Review of minibinder substitutions against a ToxN/AbiQ family toxin

The target was a ToxN/AbiQ family toxin from a type III toxin-antitoxin system of Eubacteriales.

Target sequence: MGRLKFYEVDSEYLDFLQKSEIDERGFTKVPYHNYENNNKFVCGVVLSFENFNYYAPISSYSIQQKDNILIKDKKGKVKGSIRFNYMFPVPYTCLKCKDFSKEKSESYKHLLFTEYKFCVEKQEEIKNKAKRTYKKVVNKLSPSLLKNSCDFKLLEQKCIEYCIKNNIQHKEIEVDKEVAATKLKKTT

Starting minibinder, 87 residues: SSLPKEVAKKLNKKDRKILRILIRELRKAKKADKKTRKKILKKASKIVKKADSKFLKQGIAIAIEANSATIVSFVLLIFKQTLKALQ

Here is the predicted structure of the unmutated complex.
Amino acid sequence: MGRLKFYEVDSEYLDFLQKSEIDERGFTKVPYHNYENNNKFVCGVVLSFENFNYYAPISSYSIQQKDNILIKDKKGKVKGSIRFNYMFPVPYTCLKCKDFSKEKSESYKHLLFTEYKFCVEKQEEIKNKAKRTYKKVVNKLSPSLLKNSCDFKLLEQKCIEYCIKNNIQHKEIEVDKEVAATKLKKTT
Amino acid sequence: SSLPKEVAKKLNKKDRKILRILIRELRKAKKADKKTRKKILKKASKIVKKADSKFLKQGIAIAIEANSATIVSFVLLIFKQTLKALQ
Repeated sequence: MGRLKFYEVDSEYLDFLQKSEIDERGFTKVPYHNYENNNKFVCGVVLSFENFNYYAPISSYSIQQKDNILIKDKKGKVKGSIRFNYMFPVPYTCLKCKDFSKEKSESYKHLLFTEYKFCVEKQEEIKNKAKRTYKKVVNKLSPSLLKNSCDFKLLEQKCIEYCIKNNIQHKEIEVDKEVAATKLKKTT
Repeated sequence: SSLPKEVAKKLNKKDRKILRILIRELRKAKKADKKTRKKILKKASKIVKKADSKFLKQGIAIAIEANSATIVSFVLLIFKQTLKALQ
């Protein structure tokens, strides 16, 4: 489990998880791929076990809750939050690293860099909170949290179903390829 | 329709027999320790090579990659749902 990064998630995979959760629960907490003006993105890996890698959405929502972390700039101003009750497992082939340079708005680019720096600096707190939220949900410790969270165990099953259907390799071998690419870029 | 029903429609007689055998092997693997589970899954890999179904082959490949009771349990559940769809 390496350094935290920002990713966009394949829309077909998100649609599959959303539909699967709606079919079982009558509703979904899996984030939609985009809202009209912005592609949504996730931070991860926030939790890793049993070949599942979890990713948590970054949101403009700015109110402190038990199962989020507020993202603050250097002056302590809240810029957004990481929302662990909406985290979900993603196969590595369904991820695309978020490219900040493609954003045309300079203020949005600045926001993304601020959020990214915070997540890297606070990654241990982020990973600990993800683990605590996972345990609360799977052990059914809070009815309100259960209702307002993704069904983590259901989505783990559906992740495996998606991988089987689509012949997708679920394991962490791609971490080694990232490391190799990084070594090729270390010249100055 | 659900993925198990879609897959069941495409299974030939050979793959149906292989599916039943794989379910038995996955039940053993679920209950086994890590070392024994690896042996059982290697046996399942040899058996599934005879199948025409990419679905069965991919399910076993994922179980081998993970070598865990949890992932084996998910693959077992999916295969049992596929068998149930055959009636």

The site centred on a target helix where the nonpolar I160, C163 and I164 lie among E156, Q157, E161 and K165. It also included the following loop, from N167 onward, and a neighbouring segment comprising E50, N51 and the strand residue F52. The binder met this surface mainly through helices 4 and 5, with a contribution from helix 1. However plausible, all structures and binding effects described here were computed, not measured.

Each mutant carried one binder substitution and was made from, and compared with, the best design so far.

1. L3->E, in helix 1, brought no predicted change from the starting design. The leucine had rested against target E161 and K165. The glutamate lost E161 but stayed against K165 and formed a salt bridge with it, so the new charge pair may have offset the lost packing. L3 was retained.

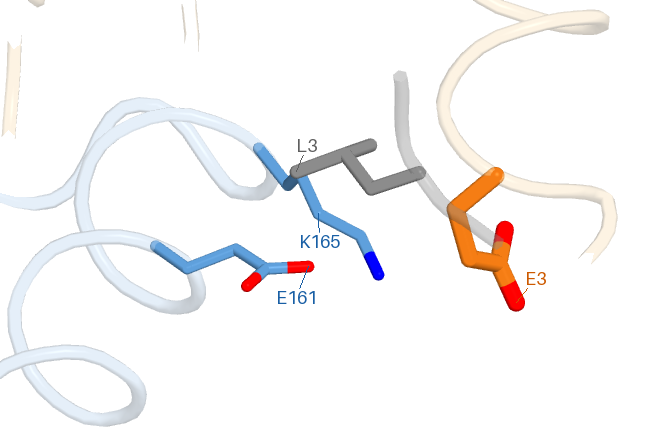
L3->E beside target E161 and K165, with the old side chain in gray, the new one in orange and target residues in blue. Only one of the repeated predictions is pictured each time, with dashes for its possible hydrogen bonds; the text goes by what most predictions agree on, which may be fewer bonds.

2. In the I78->W mutant, predicted recognition of the target was far poorer. From helix 5, the isoleucine had fitted against target I160, E161 and I164. With tryptophan, the binder could not be placed reliably, which suggests that the large indole ring did not fit between the helices. I78 was retained.

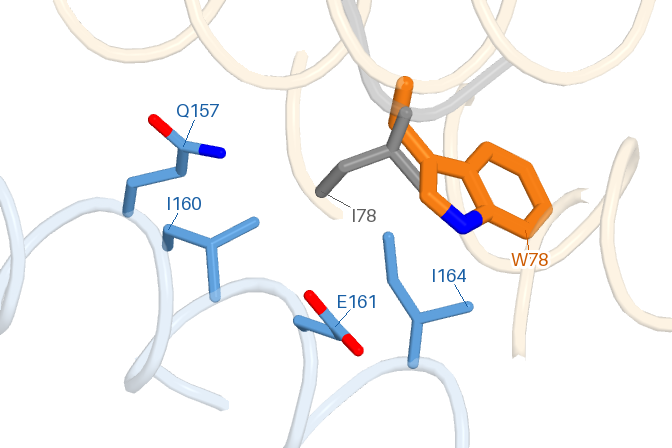
I78->W with target Q157, I160, E161 and I164.

3. The S68->K substitution, in the loop before helix 5, was neutral for modelled binding. The serine had hydrogen-bonded to target E50, whereas the lysine lay against target N51 and bonded to that residue instead. One polar contact apparently replaced another of similar worth, and the serine stayed.

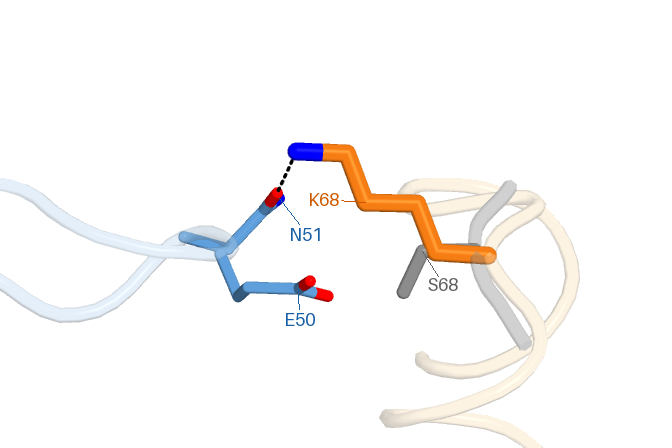
S68->K with target E50 and N51.

4. I71->L, in helix 5, was a predicted regression from the best design so far. The isoleucine had contacted target F52, and the leucine kept that contact while also reaching target I160. The added contact did not explain the loss, although isoleucine's branching near the backbone may suit this spot better. The substitution was dropped.

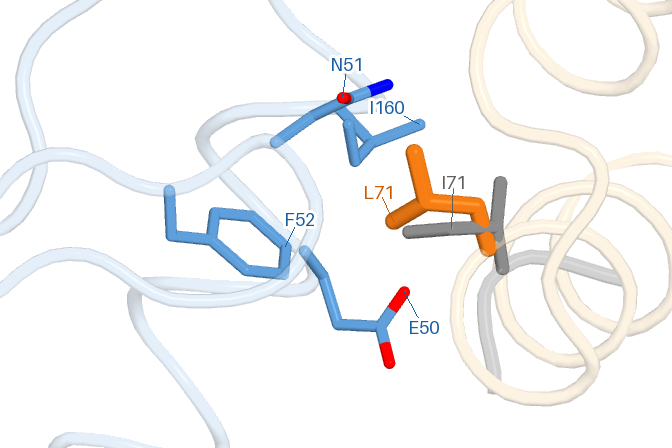
I71->L with target E50, N51, F52 and I160.

5. In the F55->E mutant, computed recognition of the target was better. Both side chains leaned on target I164 from helix 4, and binder L3 now reached I164 as well. Glutamate may supply enough contact through its methylene groups while tolerating solvent better than an aromatic ring. This mutant became the best design so far.

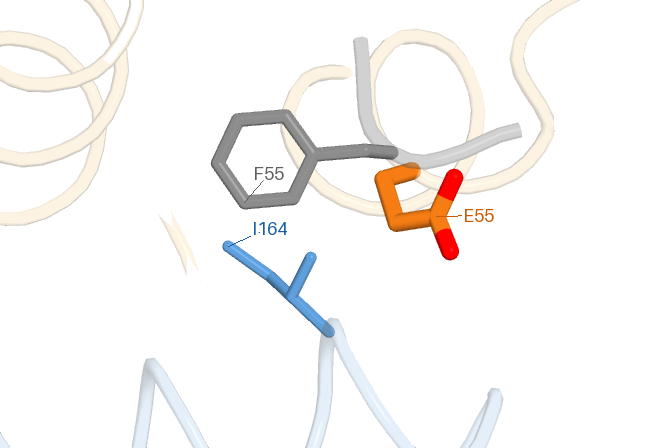
F55->E with target I164.

6. The G59->L substitution, in helix 4, severely hurt predicted binding. The glycine had only grazed target I164, and the leucine mutant gave no dependable model of the complex. The absence of a side chain probably let helix 4 approach the target closely, leaving no space to fill. G59 was retained.

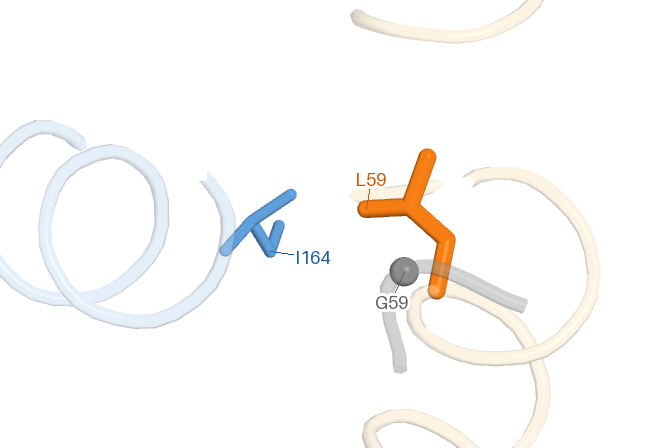
G59->L with target I164.

7. I62->R, in helix 4, was predicted to match the best design so far. The isoleucine had contacted target C163, I164 and H170; the arginine kept C163 and hydrogen-bonded to the backbone of target I168. Binder E65 gained packing and a backbone hydrogen bond with target H170, but binder Q58 lost its bond to I168 and binder I78 lost I164. These gains and losses seemed to cancel, and I62 stayed.

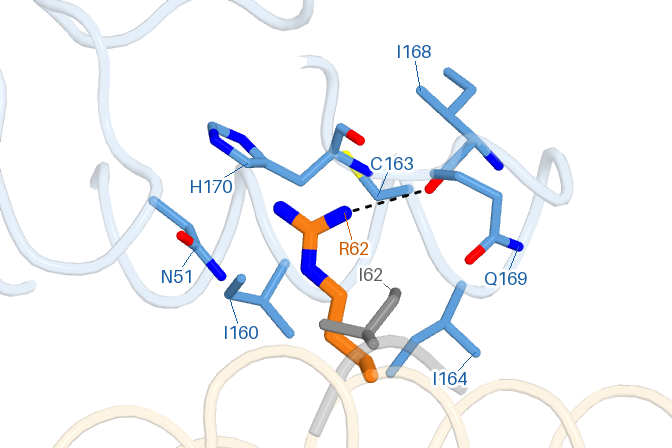
I62->R with target C163, I164, I168, H170 and nearby residues.

8. In the A61->K mutant, recognition of the target was predicted to be better. Neither residue at this helix 4 position touched the target consistently, and binder E65 lost its packing against target K171, so the contacts did not explain the gain. The lysine was carried forward alongside E55.

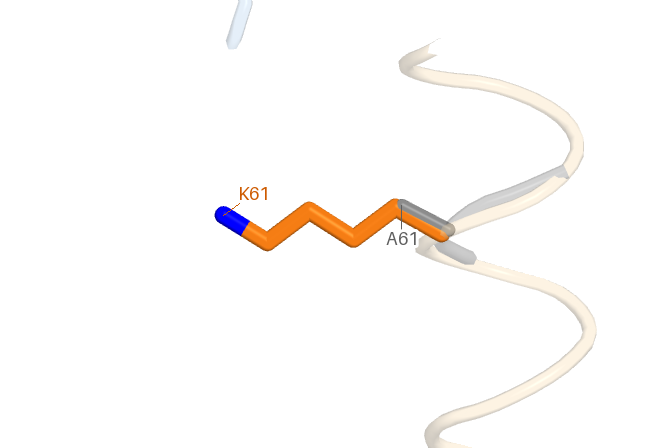
A61->K, with no target residue close enough to be drawn.

9. The I71->K substitution badly hurt modelled binding. The isoleucine had lain against target N51 and F52. The lysine lost N51, kept F52, reached target I160 and hydrogen-bonded to the backbone of target E50, while binder K61 picked up target Q169. Placing a charge beside nonpolar F52 and I160 probably cost more than the hydrogen bond returned. I71 was retained.

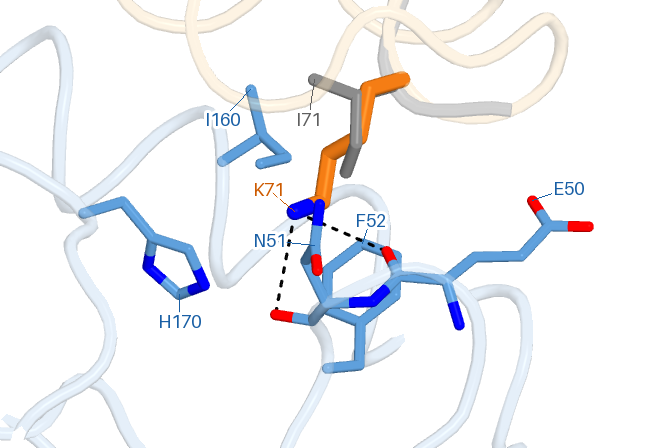
I71->K with target E50, N51, F52, I160 and H170.

10. L3->H was a large predicted regression from the best design so far. The leucine had spanned target E161, I164 and K165, whereas the histidine merely brushed K165. A new contact between binder I62 and target I160 did not make up for this. The rigid ring may have been unable to lie along K165 as leucine and glutamate had, and it was not kept.

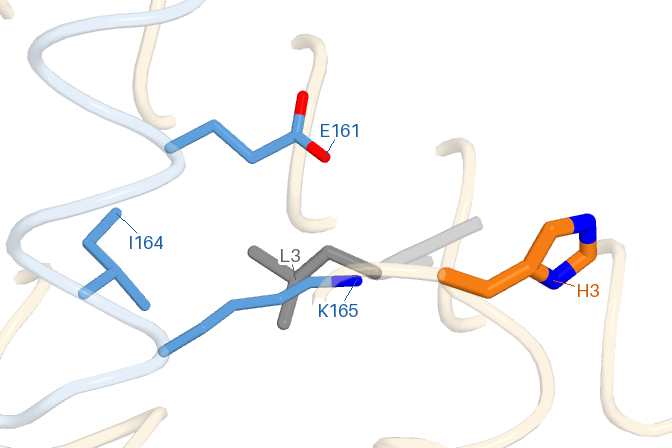
L3->H with target E161, I164 and K165.

11. In the E55->V mutant, computed recognition was poorer. Valine contacted target I164 just as glutamate had, so the contacts offered no explanation. Since glutamate outperformed both phenylalanine and valine, its charge or polarity was the likelier asset, though valine's low helix propensity may also have mattered. E55 stayed.

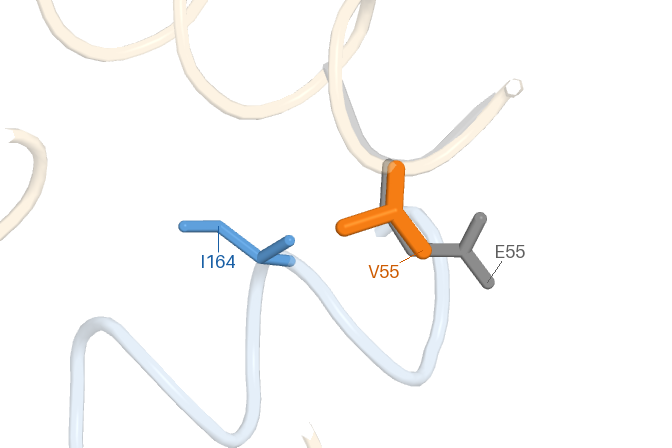
E55->V with target I164.

12. The F74->I substitution, in helix 5, helped predicted binding. The phenylalanine had contacted target F52, E156, Q157 and I160, and the isoleucine kept all but E156. A compact aliphatic side chain may fit the F52 and I160 patch without pressing a ring against the acidic E156. I74 joined E55 and K61 in the best design so far.

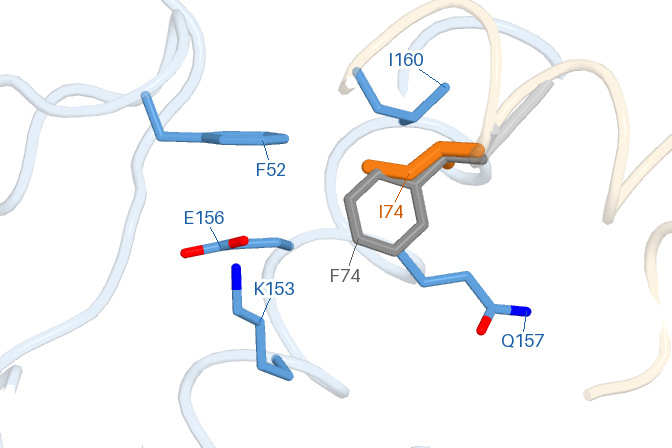
F74->I with target F52, K153, E156, Q157 and I160.

13. I64->Y, in helix 4, produced no real change in predicted binding. Neither side chain made lasting contact with the target, which probably explains why the larger ring was tolerated without benefit. The substitution was not carried forward.

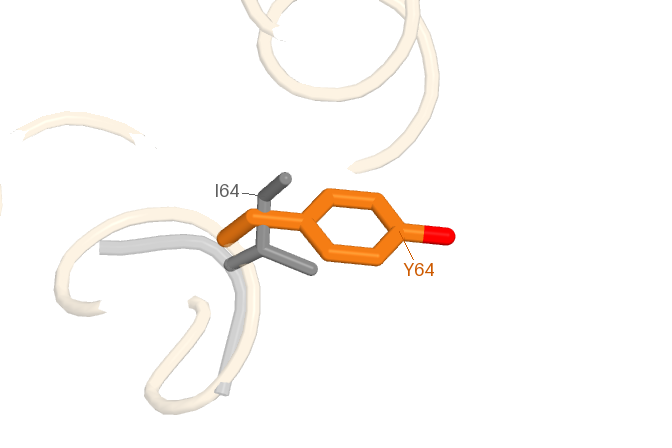
I64->Y, with no target residue near enough to show.

14. In the V75->S mutant, modelled recognition was far poorer. The valine, in helix 5, had made only glancing contact with target I160, yet with serine no reliable binding arrangement emerged. So light a contact hardly accounted for the loss; the valine may instead support the nonpolar packing that positions helix 5. V75 was retained.

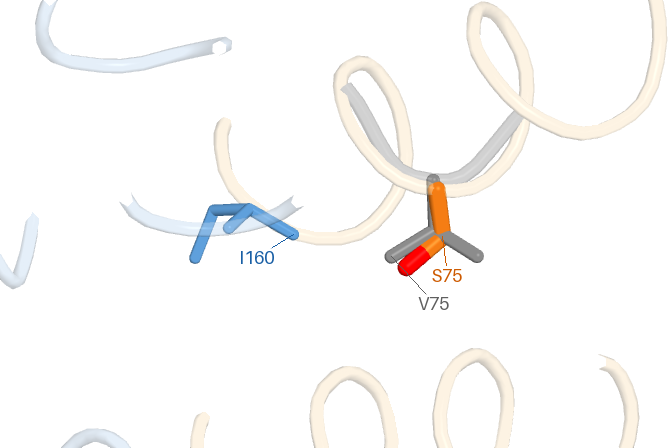
V75->S with target I160, the mutant laid onto the earlier design's pose.

15. The P4->A substitution, in helix 1, was neutral for predicted binding. Neither residue engaged the target steadily. Binder I78 lost its contact with target I164 at no evident cost, and the proline's rigidity appeared dispensable. With nothing gained, P4 stayed.

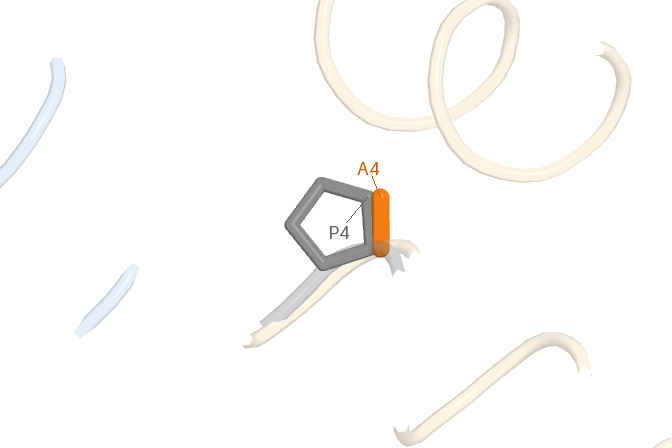
P4->A, with no target residue within drawing range.

16. S1->W, at the binder's N terminus, was a steep predicted regression from the best design so far. The serine had made no consistent target contact. The tryptophan reached target I164, and the binder shifted on the target. The ring may have competed for a surface already served by binder L3, E55 and I78. S1 was retained.

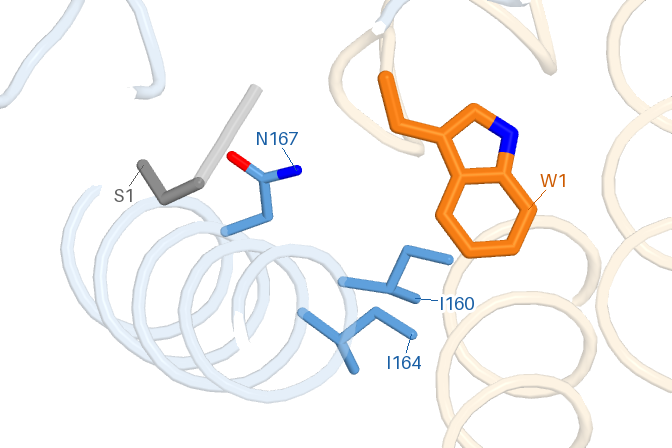
S1->W with target I160, I164 and N167, the old binder laid onto the new pose.

17. In the Q81->K mutant, predicted recognition was intact. The glutamine, in helix 5, had skimmed target Q157 and E161; the lysine skimmed only Q157, while binder I74 gained contact with target E156. No salt bridge to E161 appeared, suggesting that the added charge was too peripheral to matter. Q81 stayed.

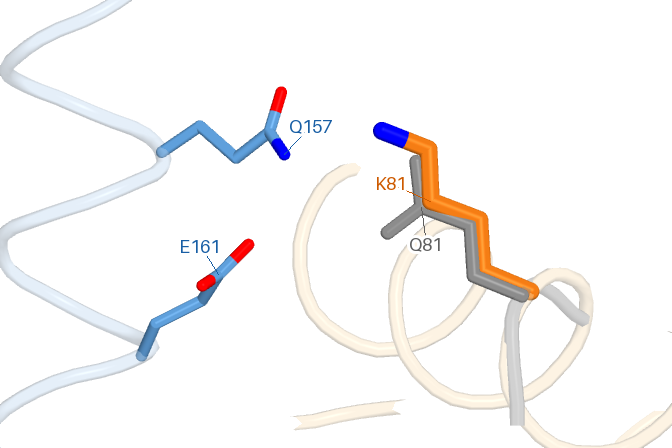
Q81->K with target Q157 and E161.

18. The I78->Y substitution hurt computed binding. The tyrosine kept the isoleucine's contacts with target E161 and I164 but lost target I160, and binder L3 exchanged I164 for target F16. Together with the larger loss from tryptophan, this suggested that aromatic rings were too bulky to seat properly here. I78 was retained.

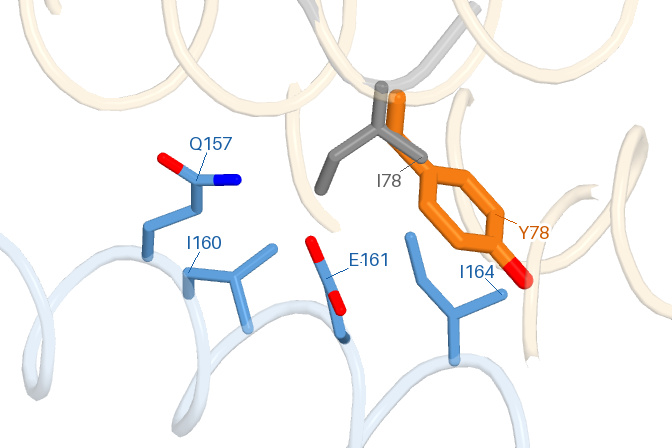
I78->Y with target Q157, I160, E161 and I164.

The best design overall was mutant 12, which combined F55->E, A61->K and F74->I. Its predicted binding was far better than that of the starting design, and its interface was modelled with confidence.

Final sequence: SSLPKEVAKKLNKKDRKILRILIRELRKAKKADKKTRKKILKKASKIVKKADSKELKQGIKIAIEANSATIVSIVLLIFKQTLKALQ

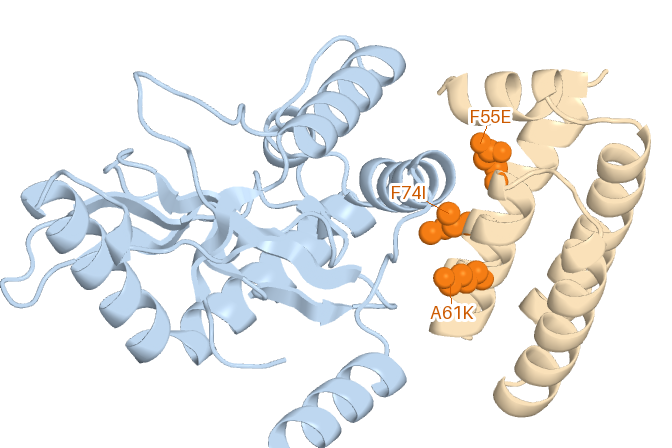
The final complex, with the target in pale blue, the binder in pale orange and the side chains changed by F55->E, A61->K and F74->I as orange spheres.

The predictions favored a binder that covers target F52, I160 and I164 with compact aliphatic side chains. Isoleucine was the best residue tried at binder positions 71, 74 and 78, with T70 and L77 flanking them against target E50 and Q157, respectively. Binder L3 lay across target E161, I164 and K165, and glutamate was an even trade there in the starting design. On helix 4, the models preferred glutamate to a hydrophobic residue at 55 and, for unclear reasons, lysine to alanine at 61. Binder Q58 hydrogen-bonded to the backbone of target I168, and binder E6 formed a salt bridge with target K165, though neither position was varied. Binder positions 4, 62, 64, 68 and 81 each accepted the one alternative tried, without gain.

The predictions argued against aromatic rings at binder positions 74 and 78, leucine or lysine at 71, histidine at 3 and tryptophan at 1. They also favored keeping position 59 very small and position 75 nonpolar, however little those residues appeared to touch the target.